# Side-chain replacements in a minibinder against a metal-sulfur cluster assembly factor

The target was a metal-sulfur cluster assembly factor, or possibly one domain of it. Its binding site comprised a helical face, a neighboring stretch of β-strand and adjoining loops. The starting binder was a helical protein of 76 residues.

Target sequence: MSPSALTKENVEDALTLVFDPEIHVDIVTMGLIYGVEILENKNVKVTMTMTTVACPYAPQLLKDVEEAVKEAGAHEVEIDVVFDPPWKPTPELRAMLGV

Starting binder sequence: GPRSRKLRRMIDEMAEFLRIVQDLLRAARGESPATVTLADLERSHARFLDAVRDDPALRREAERTRLEVLDALARQ

All structures were predicted, and every statement about binding rests on calculations from those models rather than on measurement. Each design was made from, and compared with, the best design up to that point, called the baseline.

## The first helix and the target's helical face

Replacing glutamate 16 with aspartate in the binder's first helix left predicted binding essentially unchanged. Neither side chain made a lasting contact with the target, so shortening it while keeping the charge probably mattered little. The baseline was retained.

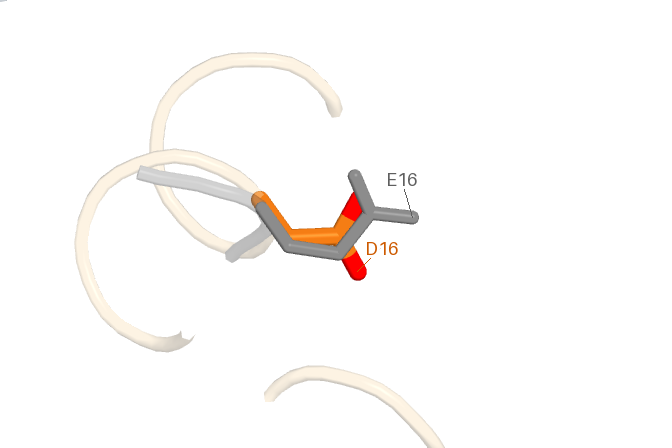
Glutamate 16 to aspartate, with the old side chain in gray and the new one in orange; target residues, blue in the close-ups, are too distant to appear here. Only one of the repeated predictions is pictured each time, with dashes for its possible hydrogen bonds; the text counts only contacts that most of the models share.

With arginine 8 changed to threonine, the binder was predicted to bind worse. Arg8 had formed a salt bridge with the target's Glu66, although it also lay near the like-charged Lys70, whereas Thr8 had no stable partner. The lost bridge may have contributed, as may threonine's poorer fit to a helix. Arg8 was kept.

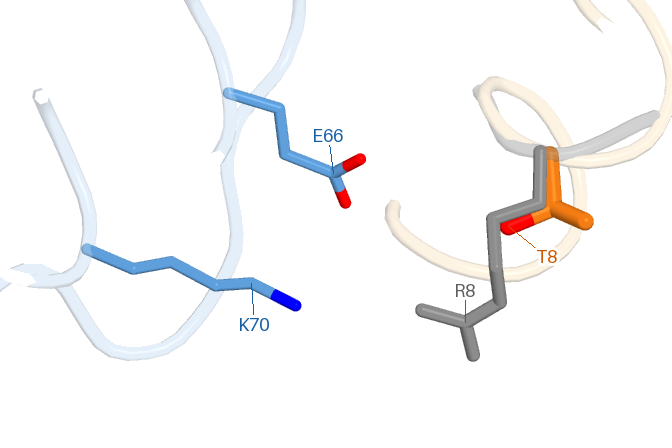
Arginine 8 to threonine, shown with target residues Glu66 and Lys70.

Leucine 18 to threonine, together with glutamine 22 to glutamate, made no appreciable difference to the modelled interaction. Leu18 had rested against the target's Ala54 and Pro59, while the smaller Thr18 reached only Ala54. Position 22 stayed at the fringe, near target Pro56. Binder Ser4 gained a hydrogen bond to target Glu76, and Arg8 lost its salt bridge, so gains and losses may have cancelled. Neither replacement was adopted.

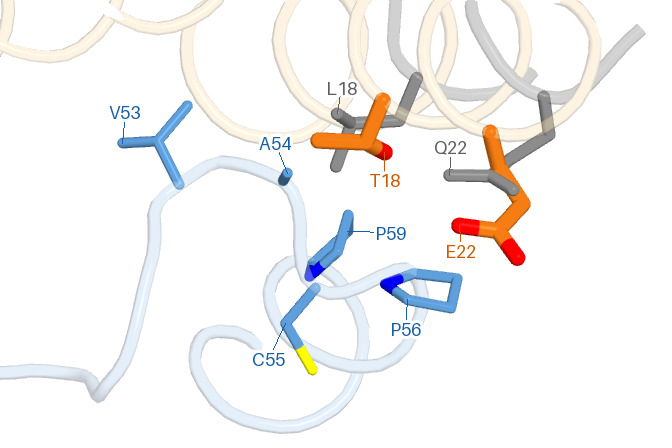
Leucine 18 to threonine and glutamine 22 to glutamate, with target residues Ala54, Pro56 and Pro59.

Alanine 15 to isoleucine was strongly disfavored by the calculation. Ala15 had sat against the ring of the target's Pro59. The variant could not be placed reliably on the target, so its contacts were unknown, but a branched side chain plausibly crowded a spot where a methyl group had fitted. Alanine remained.

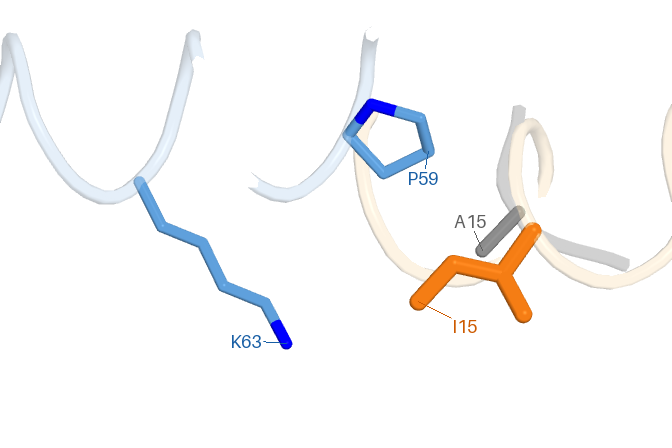
Alanine 15 to isoleucine, beside target residues Pro59 and Lys63.

Changing isoleucine 11 to leucine reduced predicted binding. Ile11 had nestled among the target's Pro59, Leu62 and Lys63, and the leucine design gave no trustworthy arrangement of the complex. Because the two residues are isomers, the result suggested that shape mattered here as well as hydrophobicity. The baseline stood.

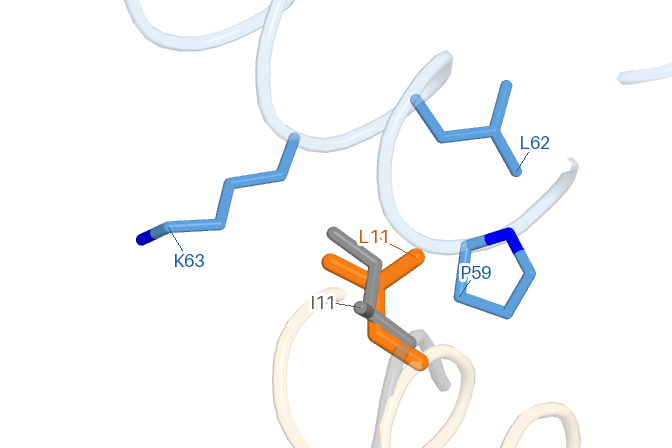
Isoleucine 11 to leucine, among target residues Pro59, Leu62 and Lys63.

A design combining leucine 18 to threonine with serine 44 to alanine, in the second helix, was about as likely to bind as the baseline, by the model. Thr18 again met target Ala54 but not Pro59, binder Gln22 settled against target Pro56, and position 44 stayed clear of the target. Arg8 once more lost its bridge to target Glu66 with no net cost, suggesting that this bridge was dispensable. The design was not carried forward.

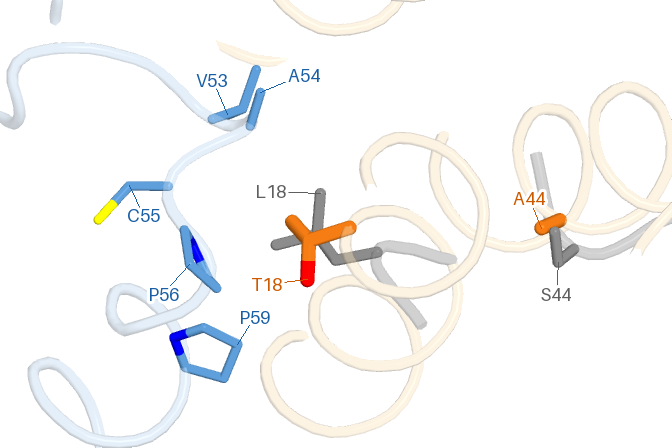
Leucine 18 to threonine in the design also altered at position 44, with target residues Ala54, Pro56 and Pro59.

The modelled interaction became much weaker with leucine 7 to lysine and leucine 18 to valine. Leu7 had lain against the target's Glu66, Val77 and Ile79, spanning helix and strand. No dependable model of the complex emerged. Placing a charge against those hydrophobic strand residues could have been costly, but the effect could not be separated from shortening binder Leu18 beside target Ala54 and Pro59. Both replacements were discarded.

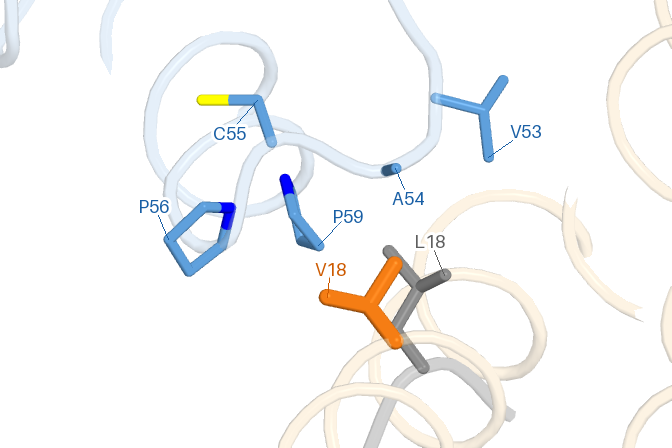
Leucine 18 to valine in the design also altered at position 7, with target residues Ala54 and Pro59.

## Helices and loop along the target's strand

Alanine 57 to phenylalanine and glutamate 61 to tyrosine, both in the third helix, greatly reduced predicted binding. Ala57 had only grazed the target's Val81, Val82 and Phe83, while Glu61 had leaned on its Val53 and Phe83. The variant's position on the target was uncertain. The aromatic rings may have needed more room than this surface offered, though either could have been responsible. Neither was kept.

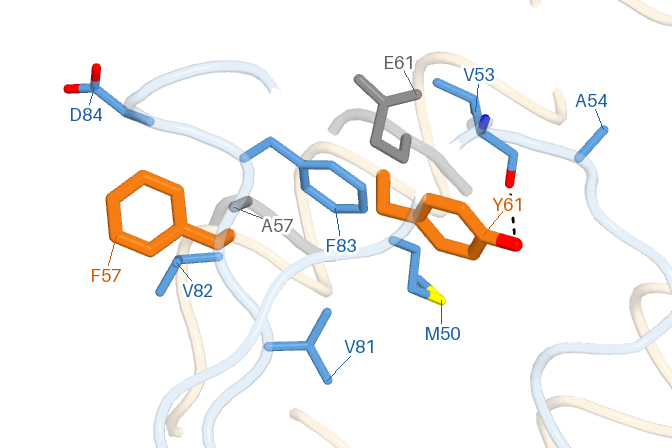
Alanine 57 to phenylalanine and glutamate 61 to tyrosine, with target residues Val53, Val81, Val82 and Phe83.

The design carrying leucine 7 to alanine and alanine 15 to glutamate was predicted to bind far worse, and it too lacked a credible placement. Alanine would remove most of the side chain that had covered target Val77 and Ile79, while glutamate would bring bulk and charge against target Pro59. Either could explain the loss, and the baseline was unchanged.

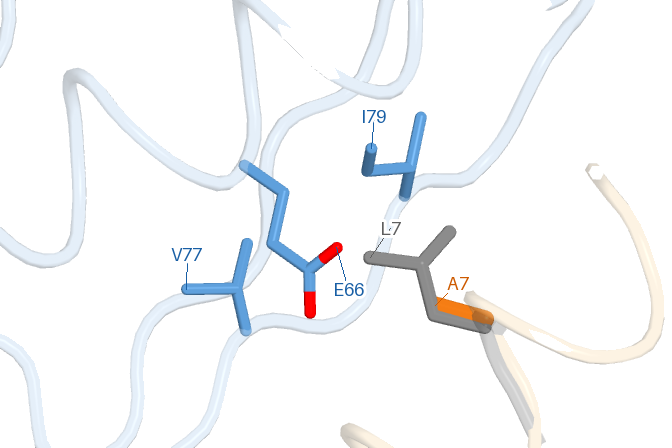
Leucine 7 to alanine in the design also altered at position 15, with target residues Glu66, Val77 and Ile79.

Aspartate 55 to glutamine, in the loop before the third helix, greatly improved predicted binding. Asp55 had held a negative charge close to the target's Asp80. The longer, neutral Gln55 instead formed hydrogen bonds with the backbone of target Ile79 and Val81, and binder Ser4 gained a hydrogen bond to target Glu76. An amide can both donate and accept hydrogen bonds, which suits an exposed strand edge. The gain probably combined this pairing with relief of repulsion, and the design became the baseline.

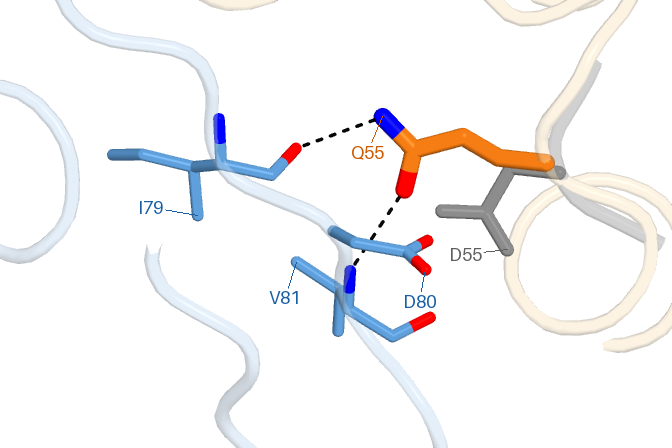
Aspartate 55 to glutamine, alongside target residues Ile79, Asp80 and Val81.

Proline 2 to arginine with arginine 3 to serine, at the start of the first helix, made binding much less likely, by the model. Arg3 had stretched across the target's Asn43, Glu76 and Glu78, with a backbone hydrogen bond to Glu76 and a salt bridge to Glu78. Ser3 merely rested on Glu76. Arg2, like the proline before it, hardly reached that residue, so a neighboring positive charge apparently could not substitute. The pair was dropped.

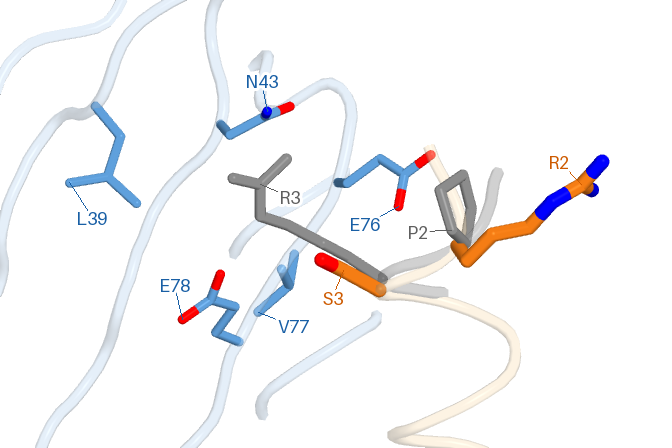
Proline 2 to arginine and arginine 3 to serine, with target residues Asn43, Glu76 and Glu78.

The calculation strongly disfavored serine 4 to asparagine combined with glutamate 61 to asparagine. Asn4 kept the backbone hydrogen bond to target Glu76 but exchanged serine's additional bond to that residue for bonds to the backbone of target His75 and Val77. Binder Asn61 still lay against target Val53 and Phe83. These contacts did not account for so large a loss, and neither replacement was retained.

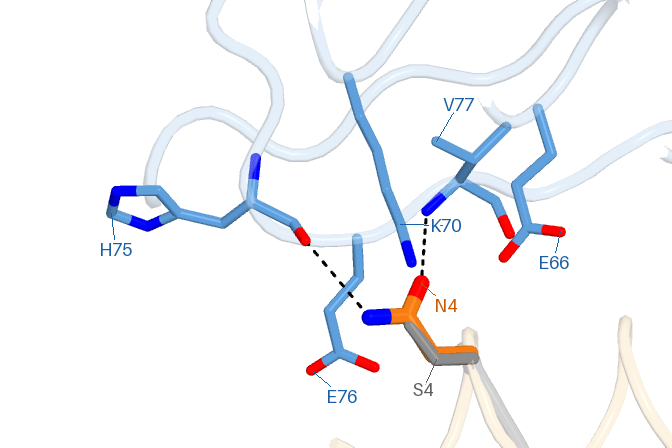
Serine 4 to asparagine in the design also altered at position 61, with target residues His75, Glu76 and Val77.

## The target's loop and its flanking surfaces

Leucine 18 to threonine, paired with alanine 34 to proline in a binder loop, strengthened the modelled interaction. In this baseline Leu18 had touched target Pro59. Thr18 met target Ala54 instead, and binder Phe48 came to rest on target Val53. Position 34 remained away from the target, although proline might have stiffened its loop. Since earlier designs containing Thr18 had shown no predicted gain, the credit could not go to threonine alone. Both replacements entered the baseline.

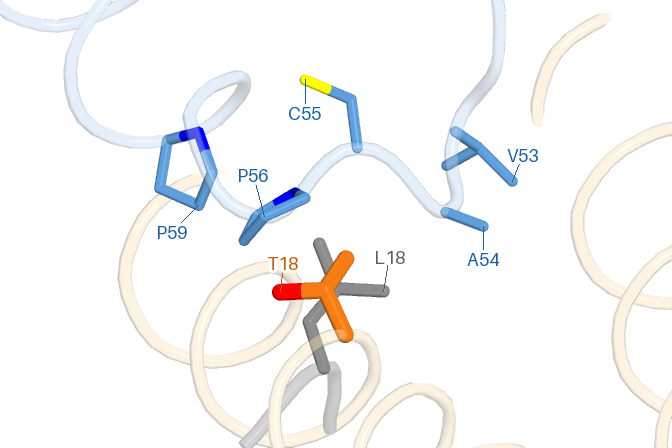
Leucine 18 to threonine in the design also altered at position 34, with target residues Val53, Ala54 and Pro59.

Predicted binding fell sharply with arginine 3 to histidine and leucine 58 to methionine. The shorter, largely neutral His3 stayed on target Glu76 but lacked arginine's salt bridges to Glu40 and Glu78. In the third helix, Met58 kept contact with target Val81 and Phe83 but not Val53. Binder Leu7 also parted from target Val77, and binder Phe48 from Val53. Both ends of the interface appeared to loosen, so neither replacement could be singled out, and neither was kept.

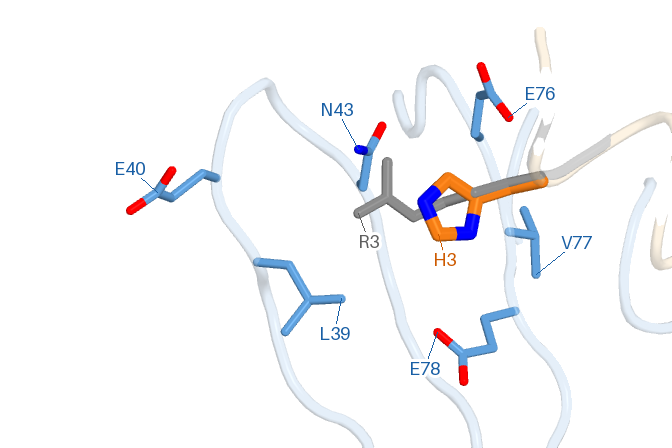
Arginine 3 to histidine in the design also altered at position 58, with target residues Glu40, Asn43, Glu76 and Glu78.

After alanine 15 was changed to tyrosine, the binder was predicted to bind worse. Tyr15 still touched target Pro59, but its large ring found no additional partner. As with isoleucine, limited room was a plausible cause, although the contacts did not demonstrate it. Ala15 was retained.

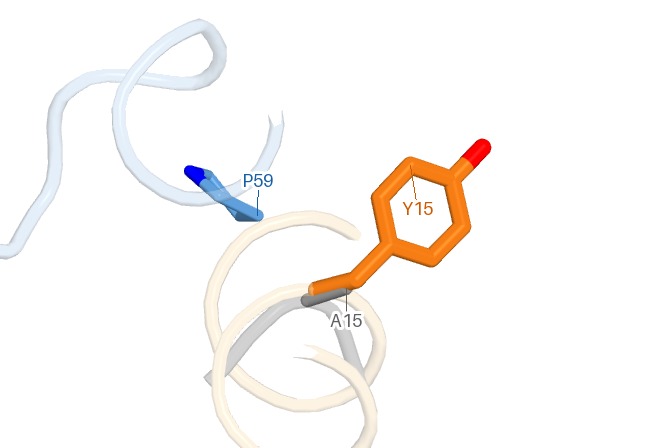
Alanine 15 to tyrosine, next to target residue Pro59.

Isoleucine 11 to asparagine with alanine 15 to serine made the modelled interaction much weaker. Both new residues touched target Pro59, but Asn11 no longer reached Leu62 or Lys63. Farther away, binder Gly1 lost its backbone hydrogen bond to target Glu76, Arg3 its close fit against target Glu78, and Leu7 its contact with target Val77. Polar groups on this largely nonpolar face may have unseated the helix. The baseline was kept.

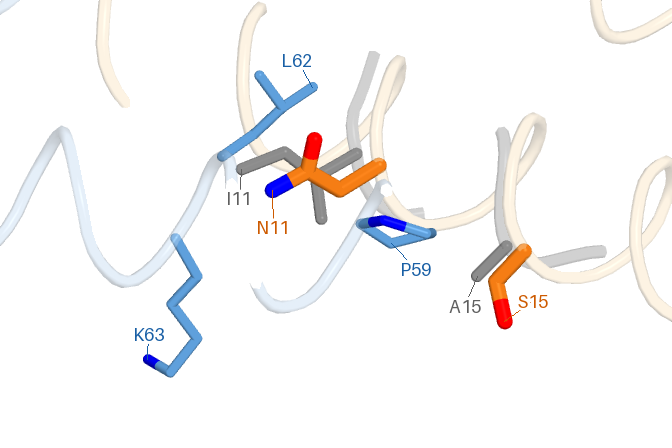
Isoleucine 11 to asparagine and alanine 15 to serine, with target residues Pro59, Leu62 and Lys63.

Returning threonine 18 to leucine while changing glutamine 55 to threonine was heavily disfavored by the calculation. Leu18 touched target Pro59 as well as Ala54, but binder Phe48 and Leu58 both lost contact with target Val53. Thr55 only skimmed target Asp80 and Val81, apparently too short to reproduce glutamine's hydrogen bonds to the strand. Either replacement may have contributed, and the design was set aside.

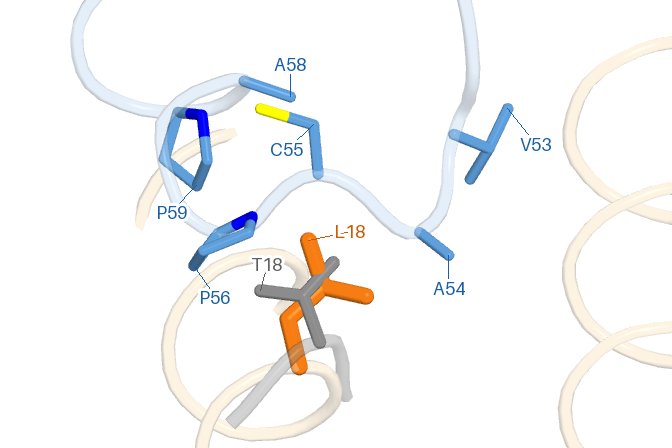
Threonine 18 to leucine in the design also altered at position 55, with target residues Val53, Ala54 and Pro59.

Glutamine 55 to lysine reduced predicted binding. Lys55 made only glancing contact with target Ile79 and Asp80, forming neither the hydrogen bonds to the backbone nor a salt bridge. Binder Arg3 also lay less snugly against target Glu78. This suggested that glutamine's value came from its amide as well as from removing a negative charge. Gln55 stayed.

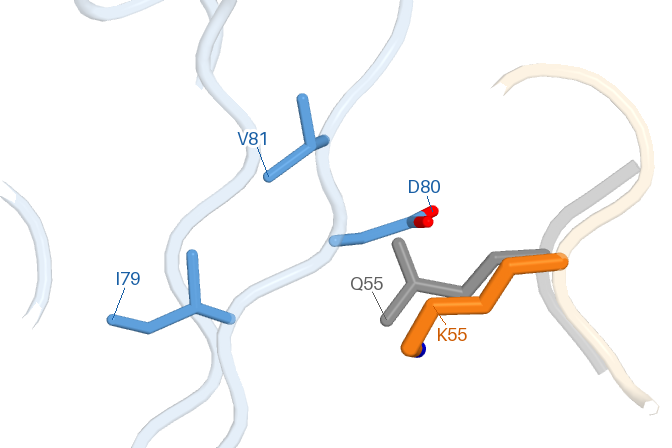
Glutamine 55 to lysine, beside target residues Ile79, Asp80 and Val81.

## The complex and the target's preferences

The best design carried aspartate 55 to glutamine, leucine 18 to threonine and alanine 34 to proline. It was predicted to bind far better than the starting binder, and its interface was modelled with confidence.

Final binder sequence: GPRSRKLRRMIDEMAEFTRIVQDLLRAARGESPPTVTLADLERSHARFLDAVRDQPALRREAERTRLEVLDALARQ

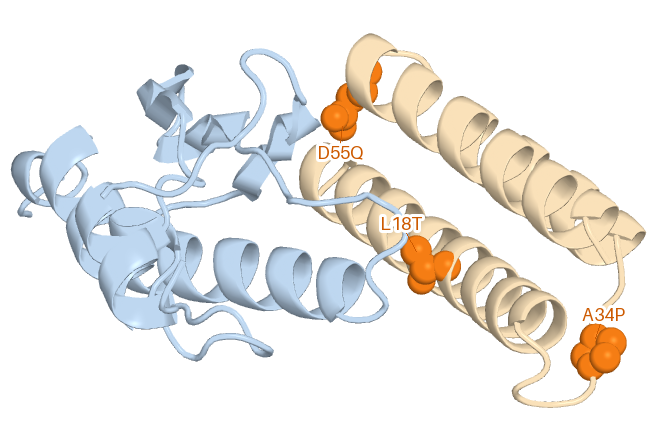
The whole final complex, with the target in pale blue, the binder in pale orange and side chains that differ from the start as orange spheres.

The predictions favored a nonpolar stripe along the binder's first helix: leucine at position 7 against target Val77 and Ile79, isoleucine at 11 against Pro59, Leu62 and Lys63, and a small alanine at 15 against Pro59. Binder Met14 completed this stripe but was never varied. Around target Val53 and Phe83, the preferred model used binder Phe48, Leu58, Glu61 and Thr65, while position 18 accommodated threonine beside target Ala54.

Along the target's acidic strand, the calculations favored well-placed polar groups. The clearest case was glutamine at binder position 55, bonded to the backbone of target Ile79 and Val81. Arginine at 3, reaching target Glu40 and Glu78, and serine at 4, bonded to Glu76, also appeared worth keeping, although they were varied only alongside other replacements. Arginine was preferred to threonine at 8, even though its salt bridge did not persist.

The models argued against a negative charge near target Asp80, lysine as a substitute for Gln55, bulky residues at binder position 15 and even leucine at 11. Less certainly, because the evidence came from paired replacements, they also disfavored small or polar residues in place of Leu7 and Ile11, and aromatic rings at binder positions 57 and 61.